User: My target is an integron gene cassette protein from Pseudomonadota, possibly one domain of it, and my binder is a nanobody.

Target: MQVSVLVILFRGRERITIHDDSIKAWSELVQFVDASWSDSHATAQICPPTAEEERIQLFFSETGASYILGEADISALAARVLPMKD

Starting design: QVQLQESGGGLVQAGGSLRLSCAASGRFIIIVIMGWFRQAPGKEREFVAAVTRFEGTTYYADSVKGRFTISRDNAKNTVFLQMNSLKPEDTAVYYCAGAQKLTPKLTEEDVDYWGKGTQVTVSS

Modelled complex:
């Protein structure tokens, strides 16, 4: 069982989220940027670019925040939590 | 860490074609932009092409536009460089490069991971 992990460092705090796949992790990253745009002095006065990649790039370059996307195999953990179904 | 492995280099006559592949493997990190640099003997390494993982945006050096095409297979963590209409000045070691954060153009300073390189030689 493969999952995608998103780590965001923003305002000195780590935000870690786990997703079914990399598309969903990317979507969460876009949502984080959009939700944070108005609250950041660095970006509040800038019109957000329409393209997702440009918006993410601009937000992180202007705010000094960072992110990493990763993948993990959680099969061993899932077997402990998800009982076997018929 | 992440390892990048190039393949597809070789010797070809001018006007010919080659297809380079680069597969990413190893650790945990998703590479969000991958591409190619090249270094000819006695010259500095230069950018060739890059493609982003999620939106698939492509970037090309002016010297290769119209002749080279970069593409990706995200399921295999692989990028390809189709090189057509090859010229002797395309002769170089081609390096796969990747970064864990987006940039509008992949500059050498932004590269987090390098391949070992594959030789492309274009004879007259």

How does this design sit on the target?

Expert: Every structure and outcome here is computed rather than measured. Numbering runs sequentially along each chain, without an antibody scheme.

In the nanobody's CDR1, F28 and I30 form backbone hydrogen bonds with target strand residues E71 and L69. In CDR2, F54 rests against target S22, W26 and L69, while T52 and T57 hydrogen-bond to target E53 on a helix. In CDR3, K101 lies against target Y67, L102 against target W26, E53 and I56, and P104 against target Q57.

User: I'll call the running best the reference. Binder E55 hydrogen-bonds with target E53 but sits near the like charges of target E52 and E53, and L102 has a backbone bond to target Y67. Does E55→K/L102→I improve complementarity at the interface?

Expert: Yes, predicted binding improves, and this variant becomes the reference. K55 lies against both target glutamates, while I102 keeps leucine's contacts and adds target Q57. Relief of charge repulsion probably helps, though the two edits aren't separated.

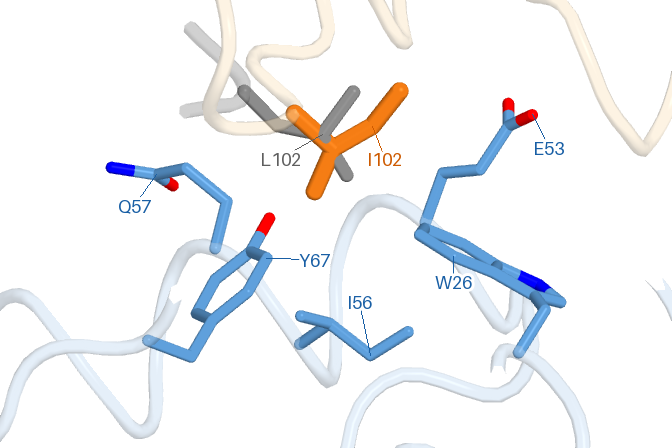
L102→I, with the old side chain gray, the new one orange, and target W26, E53, I56, Q57 and Y67 blue. Dashes in these pictures mark polar contacts in a single prediction; a bond that most other predictions lack is treated as absent in the text.

User: F54 contacts target S22, I23, W26 and L69, and Q100 in CDR3 grazes target Y67 and I68. Describe the predicted binding consequence of F54→M/Q100→F.

Expert: Decline. It is a large one, and no reliable pose emerges. Losing the ring beside target W26 or adding bulk at binder position 100 could be responsible.

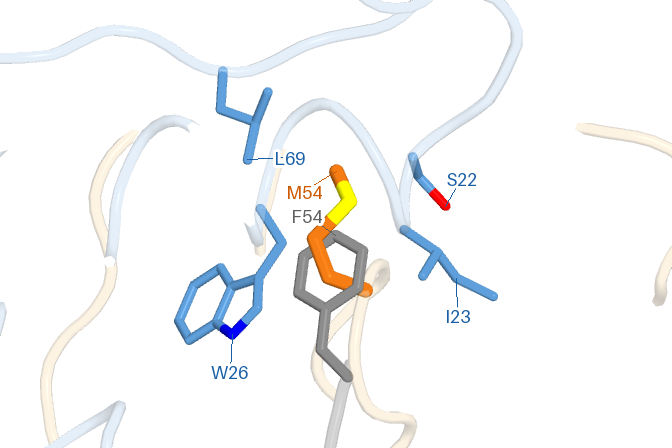
F54→M beside target S22, I23, W26 and L69.

User: I30 lies along target L69, G70 and E71, and T57 hydrogen-bonds to target E53. Claim: I30→V/T57→I is a better binder than the reference. Agree or disagree?

Expert: Disagree; it's predicted to be about equal, so neither edit is kept. V30 preserves the strand contacts. Binder positions 52 and 57 lose their hydrogen bonds to target E53, but binder Y59 gains one, and T103 bonds to target Q57, which may compensate.

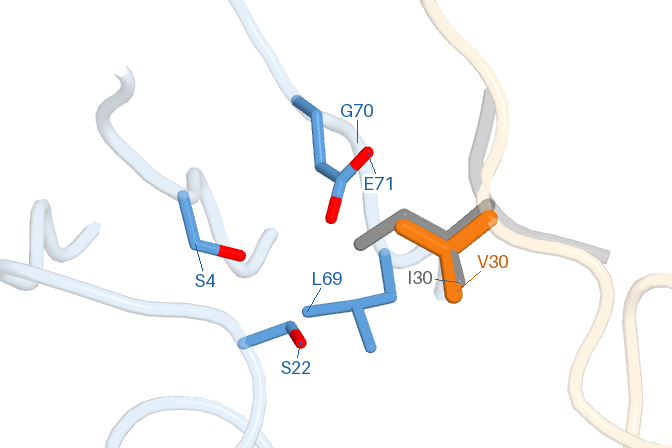
I30→V with target L69, G70 and E71.

User: F54 sits on the target's W26 patch, and T57 bonds to target E53. What is the net effect of F54→Y/T57→L?

Expert: A large net loss in predicted binding. Y54 gains a hydrogen bond to target E71, but L57 can only rest against target E53. CDR1 also trades a backbone bond to target L69 for one to E71. The missing hydroxyl at binder position 57 may matter, although the variant with isoleucine there tolerates its loss.

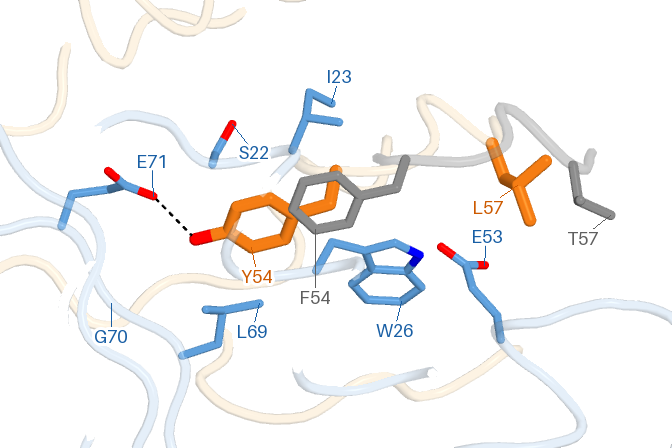
F54→Y/T57→L with target S22, W26, E53, L69 and E71.

User: In CDR1, I29 leans on target I68 and V32 brushes target W26. Should I expect I29→N/V32→I to leave binding intact, or change it?

Expert: Expect it to change, much for the worse. The nanobody can't be placed with confidence. Asparagine may give up a useful hydrophobic contact, or the larger isoleucine may crowd the interface.

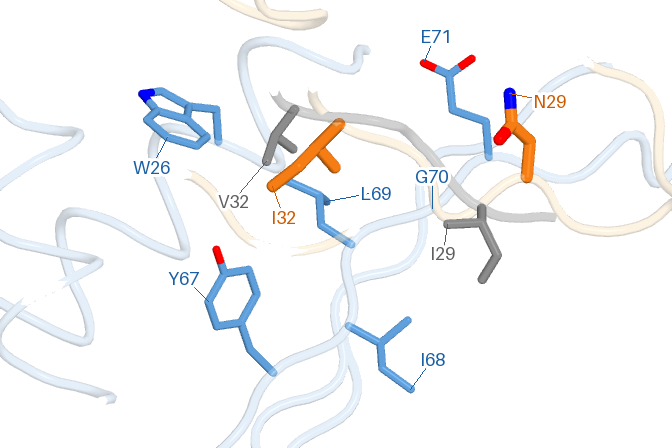
I29→N/V32→I near target W26 and the strand from Y67 to E71.

User: R27 in CDR1 has no lasting contact, F54 covers the target's W26 patch, and T103 in CDR3 skims target Q57. True or false: R27→K/F54→Y/T103→V would outperform the reference.

Expert: True, it is predicted to bind better, and it becomes the reference. K27 pairs backbones with target D73, Y54 hydrogen-bonds to target E71, and V103 still only skims target Q57. Binder I29 takes over backbone pairing from F28 and I30, and F28 reaches target V5.

Tyrosine plausibly suits this site by keeping a ring while offering a hydroxyl to a carboxylate. It also appears in the much poorer F54→Y/T57→L variant, however, so the accompanying edits matter.

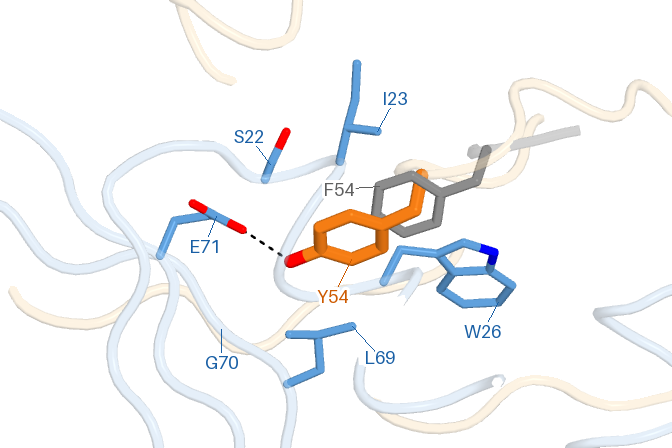
F54→Y among target S22, W26, L69 and E71.

User: T57 bonds to target E53, and I102 nestles against target W26 and E53. Does T57→V/I102→E improve complementarity?

Expert: No, predicted binding worsens sharply, with no dependable pose. Glutamate likely brings an unwelcome negative charge beside target E53, while valine removes a hydroxyl that bonds to it.

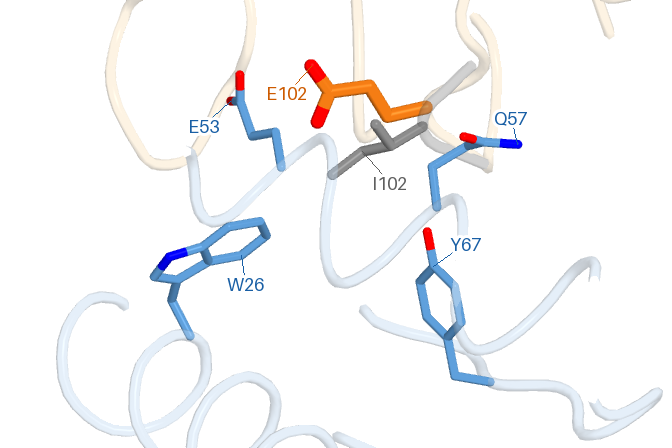
I102→E, laid onto the reference pose, with target W26, E53, Q57 and Y67.

User: Binder R53 in CDR2 touches target E71, Y54 bonds to that same residue, and K101 lies on target Y67 and bonds to its backbone. What is the predicted consequence of R53→Y/Y54→L/K101→R?

Expert: Decline. The drop is steep, and the placement is too uncertain to read contacts from. Leucine lacks both the ring and the hydroxyl of Y54, a possible cause, but either other edit could contribute.

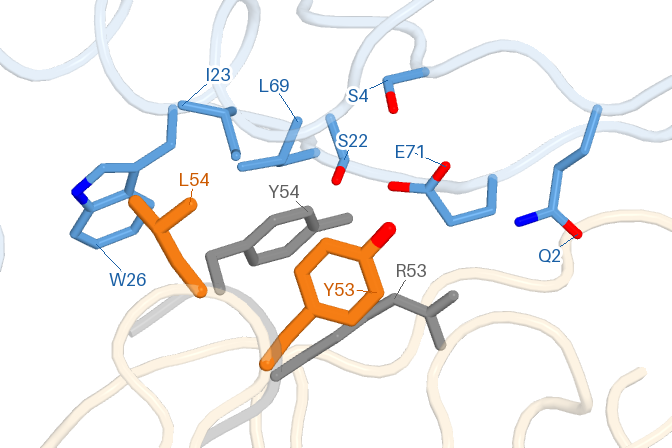
R53→Y/Y54→L, laid onto the reference pose, near target S22, W26, L69 and E71.

User: F28 spans target V5, G70, E71 and A72, T57 bonds to target E53, and I102 meets target W26 and E53. Claim: F28→M/T57→V/I102→V binds better than the reference. Agree or disagree?

Expert: Disagree; it is predicted to bind far worse. M28 pairs backbones with target E71 but packs only against A72. V57 hardly reaches target E53, and V102 touches target Q57 while losing W26. Thinner contact across all three loops probably adds up.

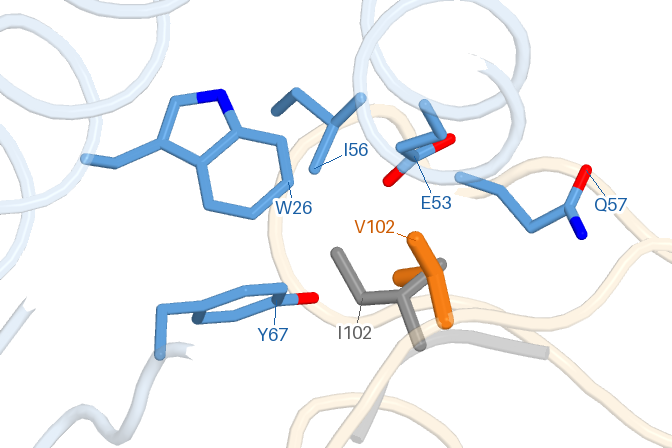
I102→V with target W26, E53, I56, Q57 and Y67.

User: I30 now rests on target I68, and Y54 bonds to target E71. What is the net effect of I30→V/Y54→F?

Expert: A net loss in modelled binding. F54 keeps the ring on target W26 but cannot bond to target E71. V30 pairs with target L69 as CDR1 reverts to its earlier arrangement, losing the backbone bonds from K27 and I29. Since V30 is tolerated in an earlier variant, the missing hydroxyl is the likelier cause.

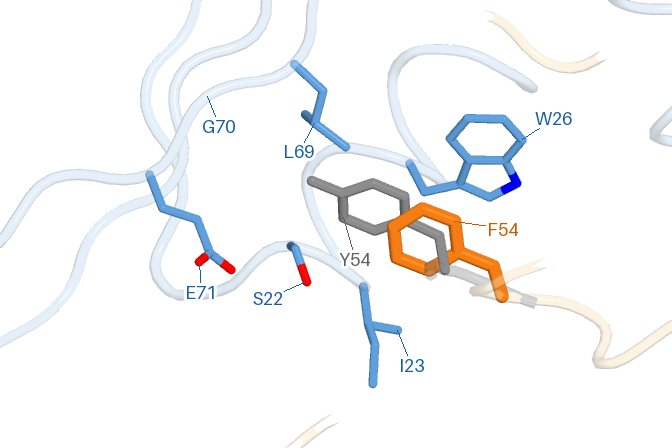
Y54→F beside target S22, I23, W26, L69 and E71.

User: T57 offers its hydroxyl to target E53. Should I expect T57→F alone to leave binding intact, or change it?

Expert: Expect a large change for the worse, with no trustworthy pose. This edit is isolated, so position 57 clearly matters to the prediction. The phenyl ring cannot replace the hydrogen bond and is probably too bulky here.

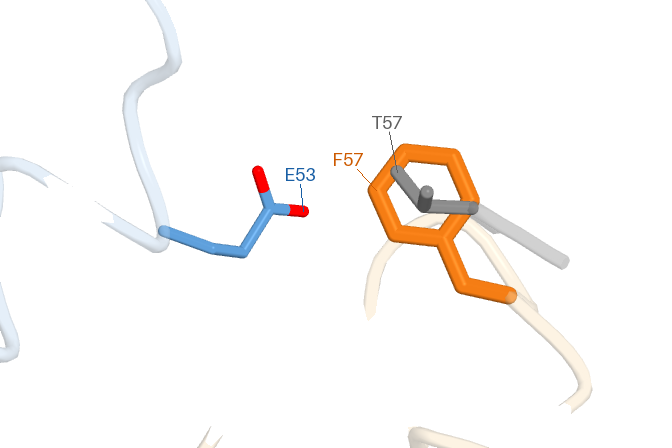
T57→F next to target E53.

User: K27 pairs with target D73, T52 bonds to and rests on target E53, and I102 contacts target W26 and E53. True or false: K27→R/T52→S/I102→F would outperform the reference.

Expert: False, it is predicted to underperform badly, and the pose shifts. R27 makes no stable contact, S52 keeps only the hydrogen bond, and F102 leaves target W26 while touching Q57. The ring may fit poorly where isoleucine sits, though the edits can't be disentangled.

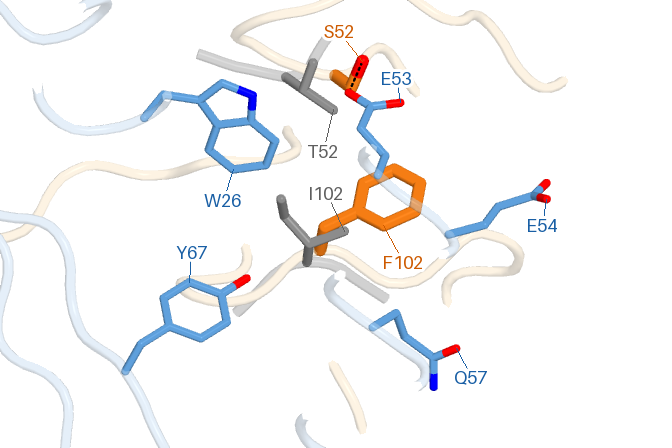
T52→S/I102→F with target W26, E53, E54, Q57 and Y67.

User: T57 bonds to target E53, and P104 sits against target Q57. Does T57→H/P104→L improve complementarity?

Expert: No, computed binding worsens greatly. H57 keeps the hydrogen bond and L104 adds target E54, so the local contacts don't explain it. Farther away, K27 and I29 lose their backbone bonds to the target. Histidine's size or the loss of proline's rigidity might be involved.

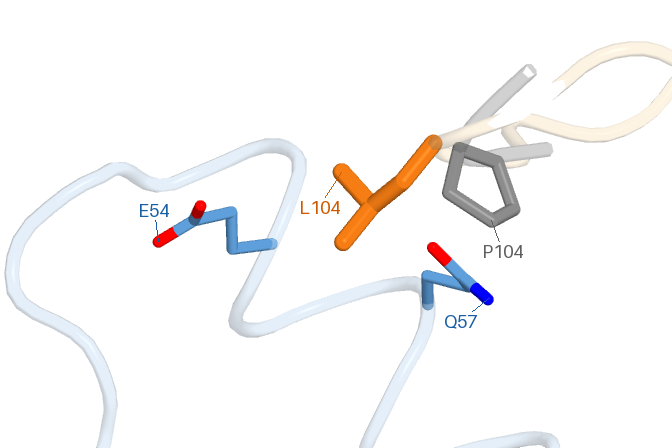
P104→L beside target E54 and Q57.

User: F28 covers target V5 and G70 through A72, and T52 bonds to target E53. Give the predicted consequence of F28→K/T52→L.

Expert: Decline. It is severe, and no convincing complex forms. Both edits plausibly mismatch their surroundings, putting a charge on a largely nonpolar patch and a hydrocarbon beside a carboxylate.

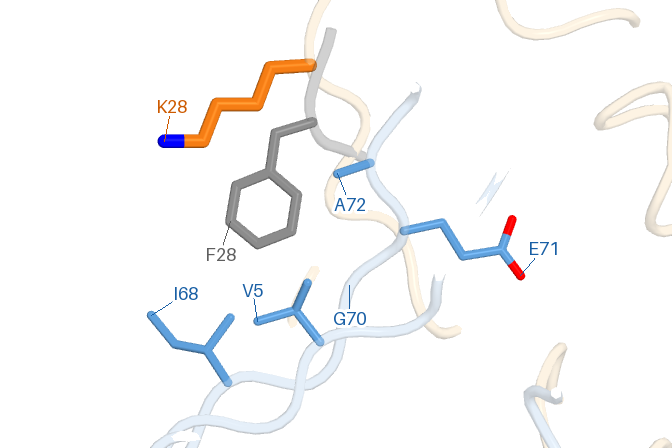
F28→K with target V5, I68, G70, E71 and A72.

User: T52 both touches and hydrogen-bonds to target E53. Claim: T52→N is a better binder than the reference. Agree or disagree?

Expert: Agree, it is predicted to bind better, and it becomes the reference. N52 itself only grazes target W26 and E53. However, K55 gains a salt bridge to target E53, V32 meets target L69, and the backbone of framework N74 bonds to target Q2. K27 loses its bond to target D73, and binder R53 its packing against target E71. The benefit seems indirect, perhaps from letting neighbours settle more favorably.

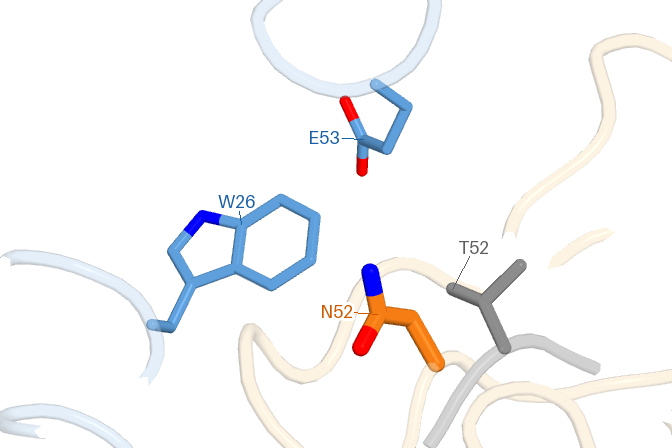
T52→N near target W26 and E53.

User: F28 now contacts target V5, I68, G70, E71 and A72, and K101 bonds to the backbone of target Y67. What is the net effect of F28→T/K101→F?

Expert: A large net loss in predicted binding, so the reference stands. T28 barely reaches target E71. F101 still lies on target Y67, now joined by I102, but loses the hydrogen bond. Both the shrunken packing and the missing bond probably count.

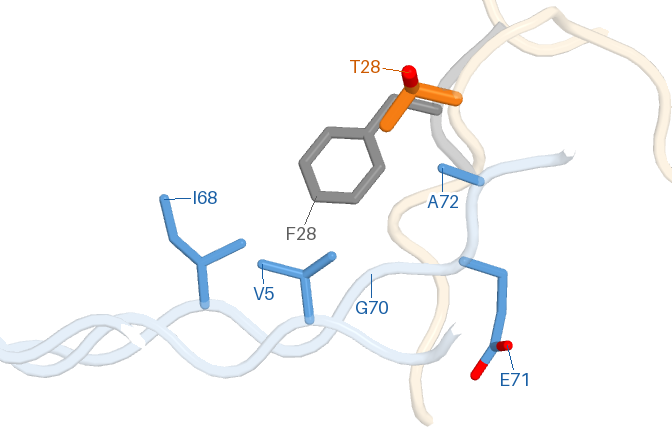
F28→T with target V5, I68, G70, E71 and A72.

User: Which design is best overall, and what does this target want from a binder?

Expert: The best carries R27→K/T52→N/F54→Y/E55→K/L102→I/T103→V. It is predicted to bind far better than the start, with a confidently modelled interface.

Final design: QVQLQESGGGLVQAGGSLRLSCAASGKFIIIVIMGWFRQAPGKEREFVAAVNRYKGTTYYADSVKGRFTISRDNAKNTVFLQMNSLKPEDTAVYYCAGAQKIVPKLTEEDVDYWGKGTQVTVSS

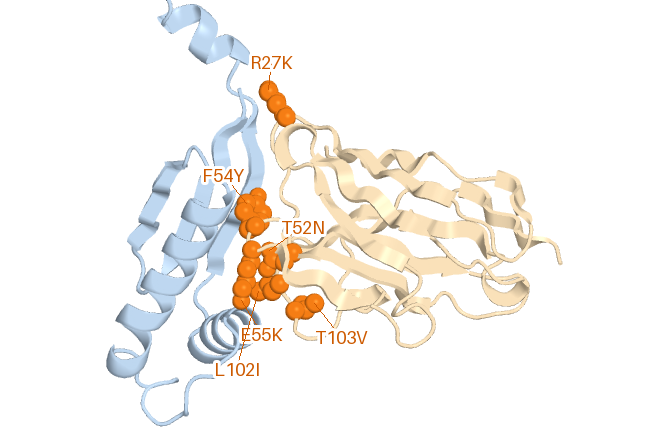
The final complex, with the target pale blue, the binder pale orange, and side chains that differ from the start as orange spheres.

Along the target's strands, the predictions favor a broad hydrophobic ring at binder position 28, backbone pairing from I29 to target E71, and K101 bonding to target Y67. Around target W26, they favor tyrosine at binder position 54, which also reaches target E71, and a medium-sized aliphatic residue such as isoleucine at 102. At the acidic helix, they favor positive charge and hydrogen-bond donors: K55 bridges target E52 and E53, T57 and Y59 bond to target E53, and N52 seems to help indirectly.

They disfavor phenylalanine at binder position 57. With less certainty, because those edits come in combinations, they also argue against acidic residues facing target E53, removing the rings at binder positions 28 and 54, and shrinking or enlarging I102.